A phenylalanine on a surface loop, its ring lying against both framework and loop residues of a nanobody, is the landmark of this site on UDP-N-acetylglucosamine acyltransferase from Stenotrophomonas. All structures and binding outcomes here come from computation, with nothing measured.

The target: MKKFLFAAIIAASLVGCTTNPPLNFSVPNVGVSSKKIDGELKSLTVTLARPDEAKGKIPAQAQHEVPQMWQNALTEALNKMAVFRDDAPVKLSLSVKILAIDIPSFGASMTTKTIARYELIDRATGSIVYTQDVSASGEVPFNYAFAGVIRARESISRSAQNNIAQFLQALETVDISKPMFPNKQEAP

The starting nanobody, 124 residues long: QVQLVESGGSLVQPGGSLRLSCAASGRTSNINTMGWFRQAPGKEREFVAAISLSDGVTNYADSAKGRFTLSRDNTKNTVYLQMNSLKPDDTAVYYCAAADSTYRGGVLTEKHYWGQGTQVTVSS

Computed backbone of the complex, before any changes:
Amino acid sequence: MKKFLFAAIIAASLVGCTTNPPLNFSVPNVGVSSKKIDGELKSLTVTLARPDEAKGKIPAQAQHEVPQMWQNALTEALNKMAVFRDDAPVKLSLSVKILAIDIPSFGASMTTKTIARYELIDRATGSIVYTQDVSASGEVPFNYAFAGVIRARESISRSAQNNIAQFLQALETVDISKPMFPNKQEAP
Amino acid sequence: QVQLVESGGSLVQPGGSLRLSCAASGRTSNINTMGWFRQAPGKEREFVAAISLSDGVTNYADSAKGRFTLSRDNTKNTVYLQMNSLKPDDTAVYYCAAADSTYRGGVLTEKHYWGQGTQVTVSS
């Protein structure tokens, strides 16, 4: 029979199945922005929506890892993008609220949809100077993996990556001295 | 619980053909993928072919493309692997595999099922 599987089965049968495949929200190919927002980012916080705020499903398991992973990926991307100034007089907070993580029905191709609210807040006044609900999806084709759970988890990662990437693209046109609704806003 | 039963493994000459079958029984409603893996002596198990049970989409390993065809009985949870132009390098134990993936309370759960294997030997 399968030699490595027998050894793995003996160990796995005593401790339960498994490690879940790791999620990865890191956005690929983020370059330095040619534009600057005339504000300094002082804090970044990602949270899950409360049930009365949600715009879709939020799996219970998400509470353990997803906000921190989203925050880490977004921080990494914003550092690479360098879109905020280091010494601007306007000090900003970025608040992100995850409103939905709609995990797919299992099939050959799997798609996760995410909705997140991104808000830039002027720390001196408490005013929201930018707000956008970003909807994004991540699709994983059948040839990605045999197991549907692996495809589904990858679709979560791709959706989060695409959600963050859409926000980064919107930041390229943000002017905190003008109306806050960007011209390019949402994935389908 | 799901049980997978393979059949059709045999000794065949190079250039010959075989058809493998795998029947799934038990609680099969959450199985979304079925397929075949193989393991030659002293080698790691390798992917051969898979089919999505919901829409019939297939995927083949490079070693199988053009020679093997995976199909499904549309009224039963049975899959078939038609193997043509067999080569000595195709000699292996062939395992049927199924993936059962569900959501429970927002938690992704994963179960894999394997058959006992069927021996395919390609030798002159």
């Amino acid at each position: 029979m399968k030699k490595f599987l027998f050894a793995a089965i003996i160990a796995a049968s005593l401790v339960g199945c498994t490690t879940n495949p790791p999620l990865n929200f890191s956005v690929p190919n983020v370059g330095v922005s040619s534009k600057k927002i005339d504000g300094e980012l002082k804090s970044l916080t990602v949270t899950l929506a409360r049930p009365d705020e949600a715009k879709g499903k939020i799996p219970a398991q998400a509470q353990h890892e997803v906000p921190q992973m989203w925050q880490n990926a977004l921080t990494e991307a914003l550092n690479k993008m360098a879109v905020f100034r280091d010494d601007a007089p306007v000090k900003l907070s970025l608040s992100v609220k995850i409103l939905a993580i709609d995990i797919p029905s299992f099939g050959a191709s799997m798609t996760t949809k995410t909705i997140a609210r991104y808000e830039l807040i002027d720390r001196a006044t408490g005013s929201i100077v930018y707000t956008q609900d970003v909807s994004a999806s991540g699709e994983v084709p059948f040839n990605y993996a045999f197991a549907g759970v692996i495809r589904a988890r990858e679709s979560i990662s791709r959706s989060a990556q695409n959600n963050i990437a859409q926000f980064l693209q919107a930041l390229e046109t943000v002017d905190i001295s003008k109306p806050m609704f960007p011209n390019k806003q949402e994935a389908p | 619980q799901v049980q997978l039963v393979e059949s059709g493994g045999s000794l065949v000459q190079p250039g010959g053909s075989l058809r493998l079958s795998c029947a799934a029984s038990g609680r099969t409603s959450n199985i979304n993928t079925m397929g075949w893996f193989r393991q030659a002596p002293g080698k790691e198990r390798e992917f051969v072919a898979a089919i999505s049970l919901s829409d019939g989409v297939t995927n083949y390993a490079d070693s199988a493309k053009g020679r093997f065809t995976l199909s499904r009985d549309n009224t039963k949870n049975t899959v078939y692997l038609q193997m043509n132009s067999l080569k000595p390098d195709d000699t292996a134990v062939y395992y049927c595999a199924a993936a059962d993936s569900t959501y429970r309370g927002g938690v992704l759960t994963e179960k894999h099922y394997w058959g006992q294997g069927t021996q395919v030997t390609v030798s002159s």

Numbering runs sequentially along each chain, without an antibody scheme. The landmark is target Phe146, with target Phe142 nearby and target Phe106 on another loop. Each candidate is made from and compared with the parent sequence, the best design up to that point.

Problem. Binder Ser29, in CDR1, makes no lasting contact with the target. Does S29F compromise recognition?

Solution. No, predicted recognition improves, and S29F joins the parent sequence. Phe29 finds no steady partner either. The backbone of binder Val107 gains a hydrogen bond to target Gln61, but no contact at position 29 explains the result.

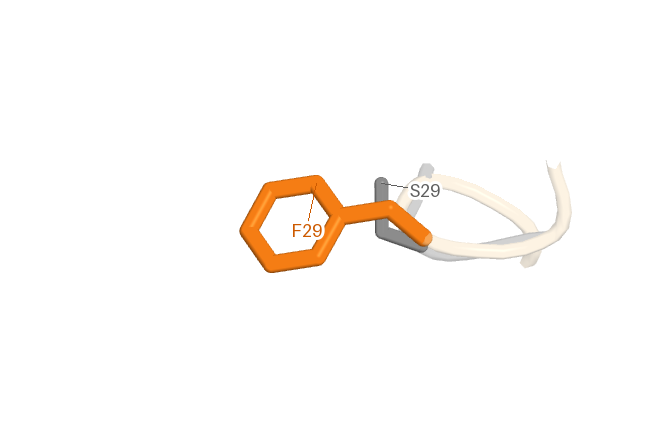
S29F, with the old binder laid onto the new pose: the old side chain is gray, the new one orange, and target residues, blue in other close-ups, are too distant to appear. The close-ups each come from a single predicted structure, whose polar contacts are dashed; the text counts only contacts that most of the models share.

Problem. Binder Asp55, in CDR2, hydrogen-bonds to the backbone of target Ala108. Is D55Y an upgrade for binding?

Solution. No, it is a large predicted downgrade. No reliable bound arrangement emerges. A short carboxylate suits a backbone amide, and a bulky ring probably cannot stand in for it.

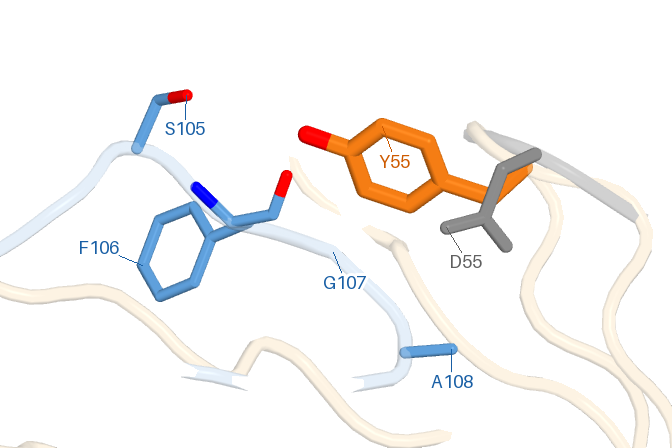
D55Y laid onto the earlier pose, beside target Ser105, Phe106, Gly107 and Ala108.

Problem. Binder Thr58, in CDR2, grazes target Phe142, while His112, in CDR3, rests on target Thr18. In what direction, if any, would T58I+H112I move binding?

Solution. Upward, by prediction, and both replacements are kept. Ile58 remains peripheral, while Ile112 lies against target Phe146. The nanobody shifts, losing its Val57 contact with target Phe142 and its Val107 bond to target Gln61. Extra hydrophobic cover for the landmark ring is a plausible reason, although neither replacement is tested alone.

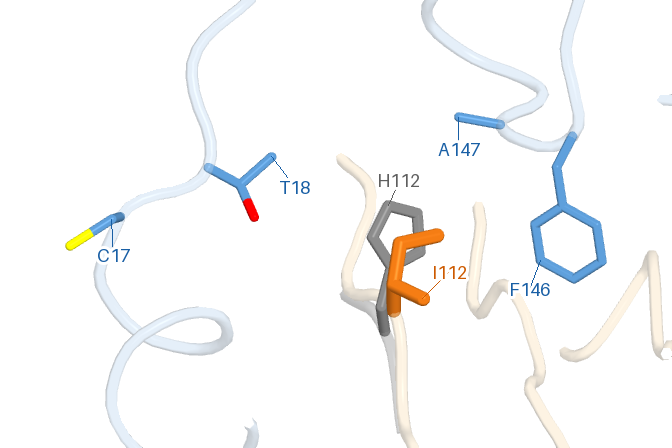
H112I with target Cys17, Thr18, Phe146 and Ala147.

Problem. Binder Tyr103, in CDR3, only brushes target Pro59, Ile103 and Phe106. Is complex formation favoured or disfavoured by Y103I?

Solution. Neither; modelled formation is about the same, and the parent sequence stands. The new isoleucine sits against target Phe106, but the pose moves and binder Leu108 loses both that ring and a backbone hydrogen bond to target Gln61. Gain and loss may cancel.

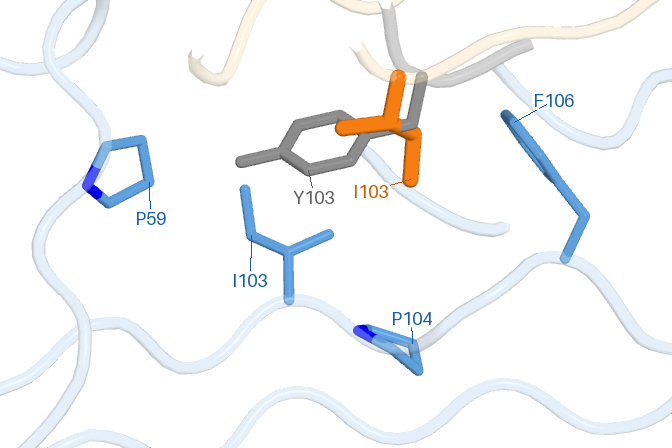
Y103I with target Pro59, Ile103, Pro104 and Phe106.

Problem. Binder Asn59, in CDR2, lies against target Phe142 and Asn143, and Ser101, in CDR3, against target Phe106. What does N59Q+S101Q do to affinity?

Solution. It lowers predicted affinity. Gln59 keeps the same partners, while Gln101 trades the ring for a hydrogen bond to the backbone of target Ser105. The binder repositions and gains contacts elsewhere, but its Leu108 lets go of target Gln61 and Phe106. Poorer cover of that ring may be the cost, though the two replacements cannot be separated.

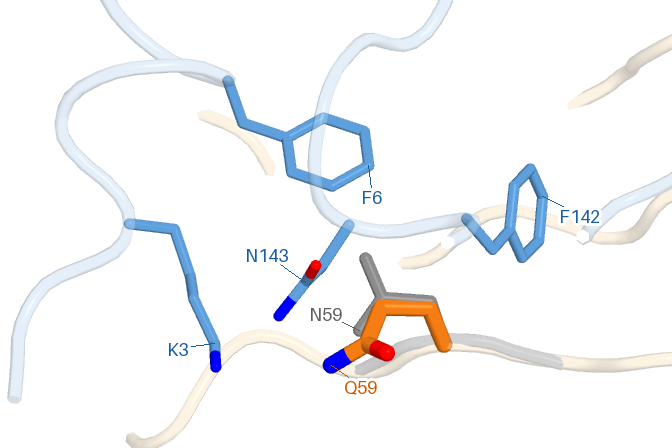
N59Q, with the old binder laid onto the new pose, near target Lys3, Phe6, Phe142 and Asn143.

Problem. In CDR3, binder Val107 contacts target Gln61. Binder Leu108 bonds to that glutamine through its backbone and nestles among target Ile103, Phe106, Val149 and Ala152. Does V107E+L108Y compromise recognition?

Solution. No, computed recognition is essentially unaffected, and the pair is not kept. Glu107 still meets target Gln61. Tyr108 loses the hydrogen bond and exchanges target Ile103 for Arg153, retaining the other partners. This hydrophobic patch apparently has room for a ring.

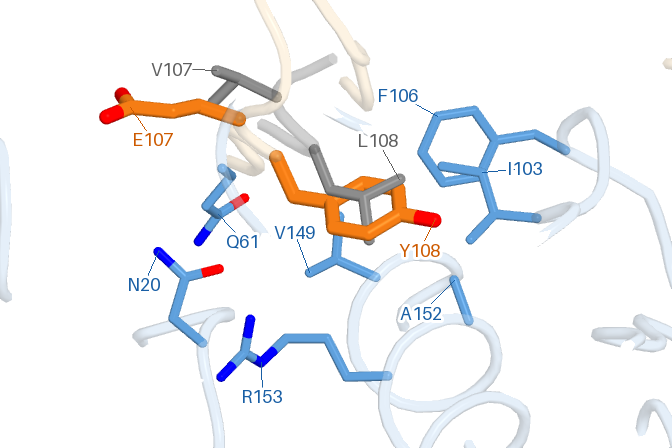
V107E+L108Y with target Gln61, Ile103, Phe106, Val149, Ala152 and Arg153.

Problem. Return to binder Asp55 and its bond to the backbone of target Ala108. Is D55L an upgrade over the parent sequence?

Solution. No, the prediction is a downgrade. Leucine leans on target Gly107 and Ala108, but its side chain cannot hydrogen-bond. Despite new contacts elsewhere, the shifted binder also loses the bonds from its Ser52 to target Ala108 and its Leu108 to target Gln61. This stretch of target backbone seems to need polar partners.

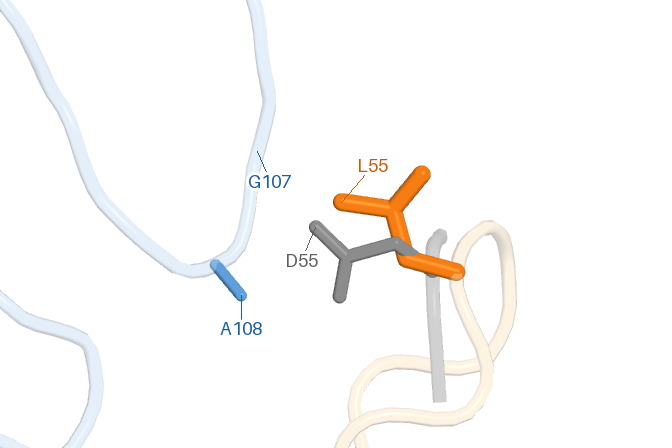
D55L with target Gly107 and Ala108.

Problem. Binder Ser101 touches target Phe106. Glu110, also in CDR3, lies along target Ala147, Gly148 and Val149, hydrogen-bonding to the backbone of the latter two. Which way, if any, would S101I+E110V move binding?

Solution. Sharply downward in the prediction, with no trustworthy pose to inspect. A carboxylate suits the free amides at the start of a helix, as at target Gly148 and Val149, and valine offers them nothing. That is a likely cause, but crowding by Ile101 could contribute.

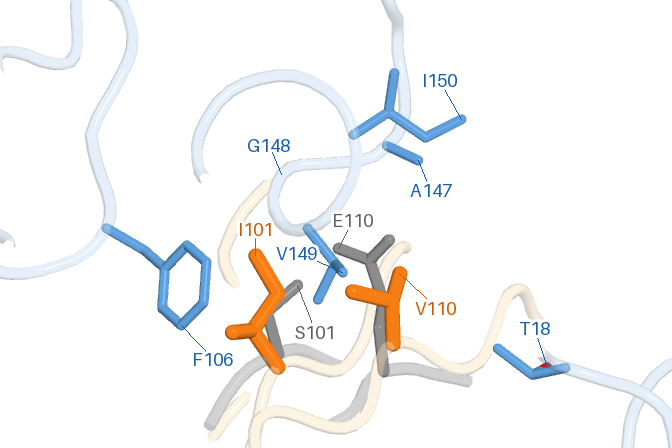
S101I+E110V laid onto the earlier pose, with target Phe106, Ala147, Gly148 and Val149.

Problem. Binder Thr33, in CDR1, contacts target Phe142 and Phe146, while binder Asp55 holds the backbone of target Ala108. Does T33N+D55Y favour or disfavour complex formation?

Solution. Formation is predicted to be disfavoured. Asn33 keeps both rings and adds a bond to the backbone of target Phe146. Tyr55 rests on target Gly107, and in the altered pose neither it nor binder Ser52 bonds to target Ala108. Every candidate lacking Asp55 has fared worse, which makes its loss the likelier cause.

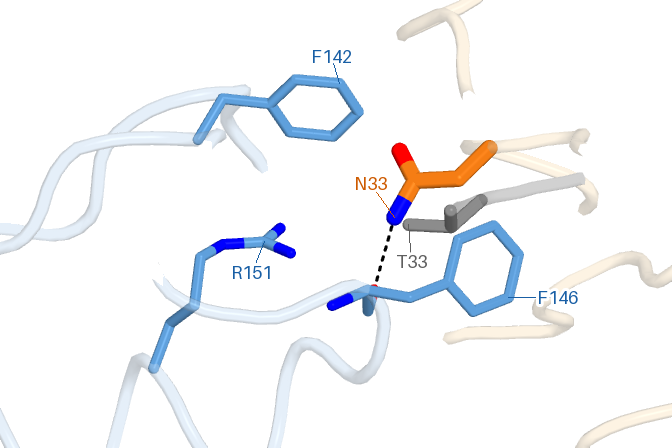
T33N with target Phe142, Phe146 and Arg151.

Problem. Binder Met34, in CDR1, skims target Phe146, and Gly105, in CDR3, skims target Ala60. What does M34A+G105P do to affinity?

Solution. Computed affinity falls. Ala34 and Pro105 only graze target Phe146 and Gln61, respectively. The pose changes, and among other rearrangements binder Ser101 and Leu108 both leave target Phe106. Proline may restrict the loop, or alanine may loosen the nanobody's core.

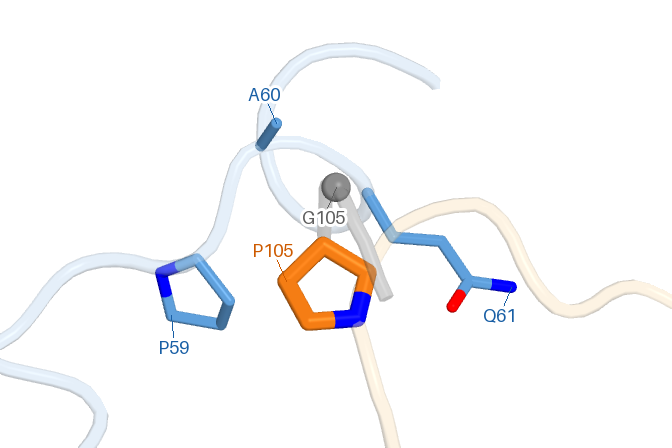
G105P, with the old binder laid onto the new pose, near target Pro59, Ala60 and Gln61.

Problem. Binder Ala99, in CDR3, just reaches target Phe146. Does A99H compromise recognition?

Solution. Yes, predicted recognition is severely compromised, and the complex cannot be placed with confidence. A rigid, polar imidazole may fit badly in the space beside the target's ring.

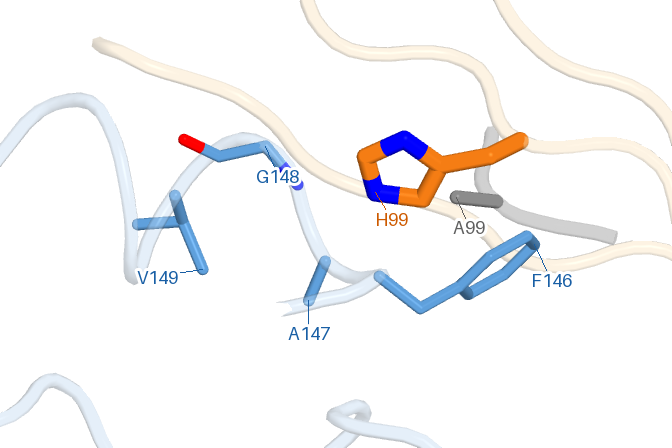
A99H with target Phe146, Ala147, Gly148 and Val149.

Problem. Stay with binder Ala99 and its light touch on target Phe146. Is A99L an upgrade?

Solution. No, it is a sideways move in predicted binding, so alanine stays. Leu99 presses on target Phe146 and Ala147, but the pose adjusts, with losses that include the contact of binder Glu110 with target Ala147. Since leucine fits, histidine's trouble is probably shape or polarity more than size.

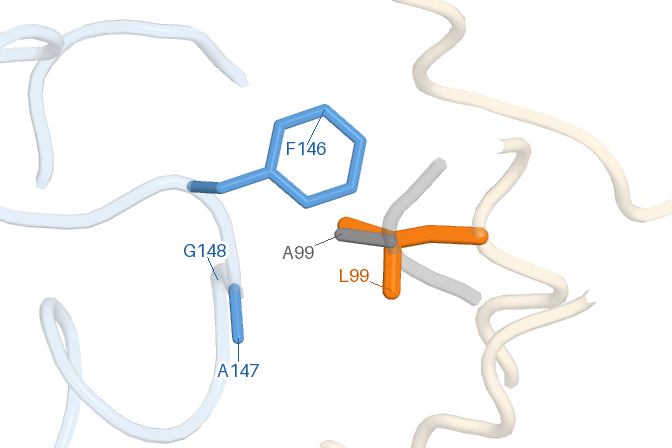
A99L with target Phe146, Ala147 and Gly148.

Problem. Binder Tyr103 brushes target Pro59, Ile103 and Phe106. Binder Leu108 bonds to target Gln61 and sits among target Ile103, Phe106, Val149 and Ala152. In what direction, if any, would Y103I+L108Y move binding?

Solution. Predicted binding moves upward, and this candidate becomes the parent sequence. In a shifted pose, binder Ile103 lies against target Ser105 and Phe106. Tyr108 keeps leucine's hydrophobic partners and hydrogen-bonds to the backbone of target Pro104 instead of to Gln61. Recall that Y103I is neutral alone, as is L108Y alongside V107E. Perhaps the smaller residue at 103 lets the tyrosine settle, but without L108Y alone, cooperation remains an inference.

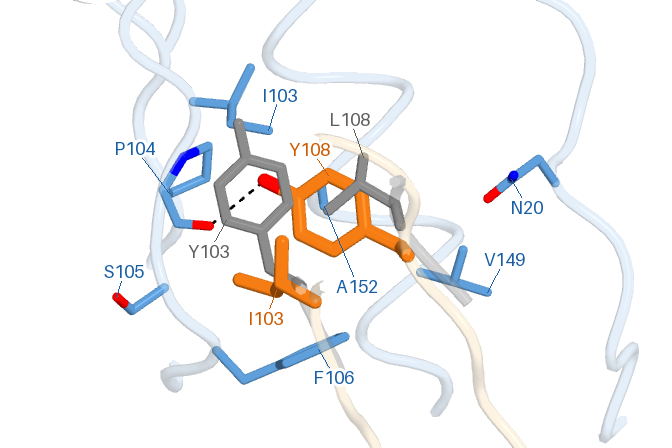
Y103I+L108Y with target Ile103, Pro104, Ser105, Phe106, Val149 and Ala152.

Problem. Binder Ser54, in CDR2, bonds to the backbone of target Phe106, and binder Ile103 contacts target Ser105 and Phe106. Is complex formation favoured or disfavoured by S54T+I103V?

Solution. Neither, as modelled, and the parent sequence is retained. Thr54 only grazes target Phe106 and Gly107, and Val103 sits loosely by target Ile103, Pro104 and Phe106. The thinner contacts do not explain why there is no clear cost.

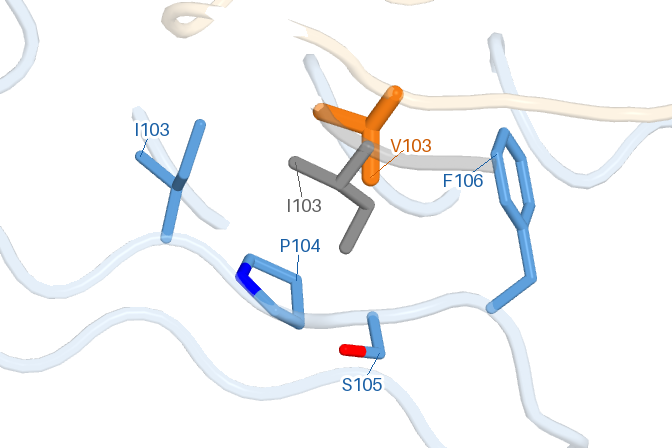
I103V with target Ile103, Pro104, Ser105 and Phe106.

Problem. Binder Asn59 still rests on target Phe142 and Asn143. What does N59K do to affinity?

Solution. It lowers the expected affinity. Lys59 has the same partners, so the contacts offer no explanation. Glutamine here also belongs to a losing candidate, hinting that longer side chains are unwelcome, and lysine's charge may add a penalty.

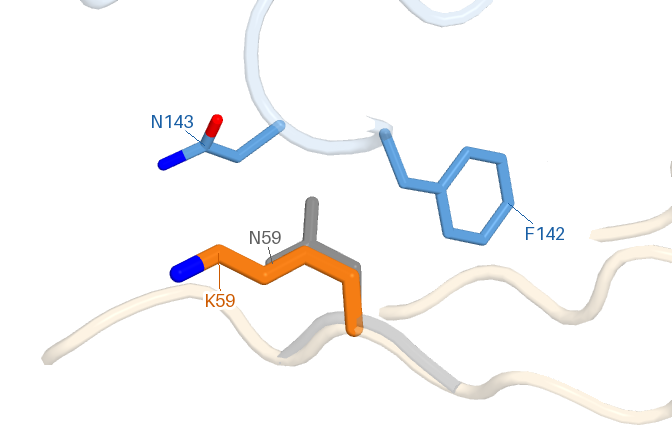
N59K with target Phe142 and Asn143.

Problem. Consider again the bond from binder Ser54 to the backbone of target Phe106. Does S54V compromise recognition?

Solution. No, predicted recognition holds about level, and serine stays. Val54 merely brushes target Phe106 and Gly107, and binder Ser52 loses its bond to target Ala108. Both serine bonds therefore appear more dispensable than the one from binder Asp55.

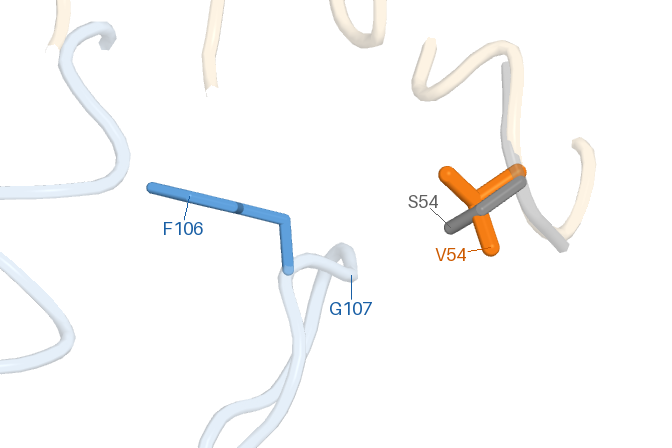
S54V with target Phe106 and Gly107.

Problem. In CDR3, binder Gly105 lightly touches target Ala60 and Gln61, while binder Lys111 has no steady partner. Is G105S+K111R an upgrade?

Solution. No, the computation makes it a sideways move, and it is not adopted. Ser105 has no lasting contact, and Arg111 just reaches target Gly16 and Cys17. Both probably lie too near the rim for such mild replacements to matter.

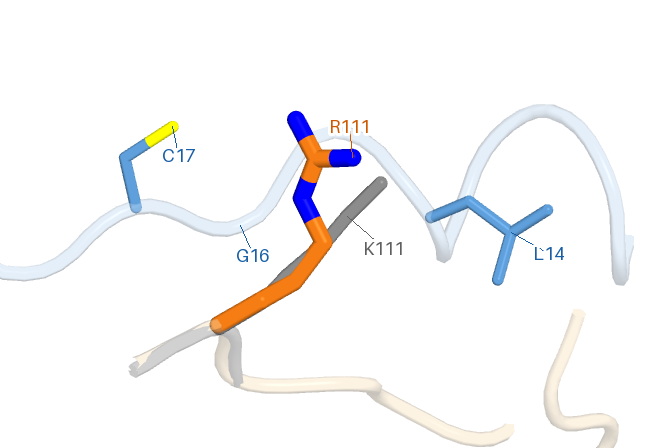
K111R, with the old binder laid onto the new pose, near target Leu14, Gly16 and Cys17.

The best design overall is S29F+T58I+Y103I+L108Y+H112I, predicted to bind far better than the starting nanobody and modelled with a confident interface.

Its sequence: QVQLVESGGSLVQPGGSLRLSCAASGRTFNINTMGWFRQAPGKEREFVAAISLSDGVINYADSAKGRFTLSRDNTKNTVYLQMNSLKPDDTAVYYCAAADSTIRGGVYTEKIYWGQGTQVTVSS

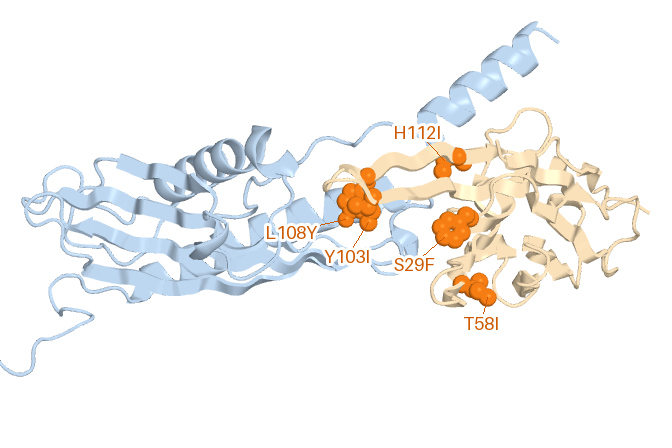
The whole final complex, with the target pale blue, the binder pale orange and side chains that differ from the start as orange spheres.

What, then, does this target want? The predictions favour snug cover for its phenylalanines. Binder Thr33, Phe37, Ala50, Ala97 and Ile112 surround target Phe146; binder Thr33, Ala50, Ser52 and Asn59 meet target Phe142; and binder Asn32, Ser101, Ile103 and Tyr108 cover target Phe106. In CDR3 they favour a branched aliphatic residue at 103 together with tyrosine at 108, which offers both a hydrophobic face and a hydrogen bond. They also favour binder Phe29, for no evident interfacial reason.

Where the target presents backbone, the predictions favour keeping the binder's carboxylates: Asp55 for target Ala108 and, on less direct evidence, Glu110 for target Gly148 and Val149. Binder positions 54, 107 and 111 appear tolerant, and 99 accepts alanine or leucine. The predictions argue against leucine or tyrosine at 55, histidine at 99 and lysine at 59. Larger residues at 101, proline at 105 and alanine at 34 also call for caution, although each appears only as half of a losing pair.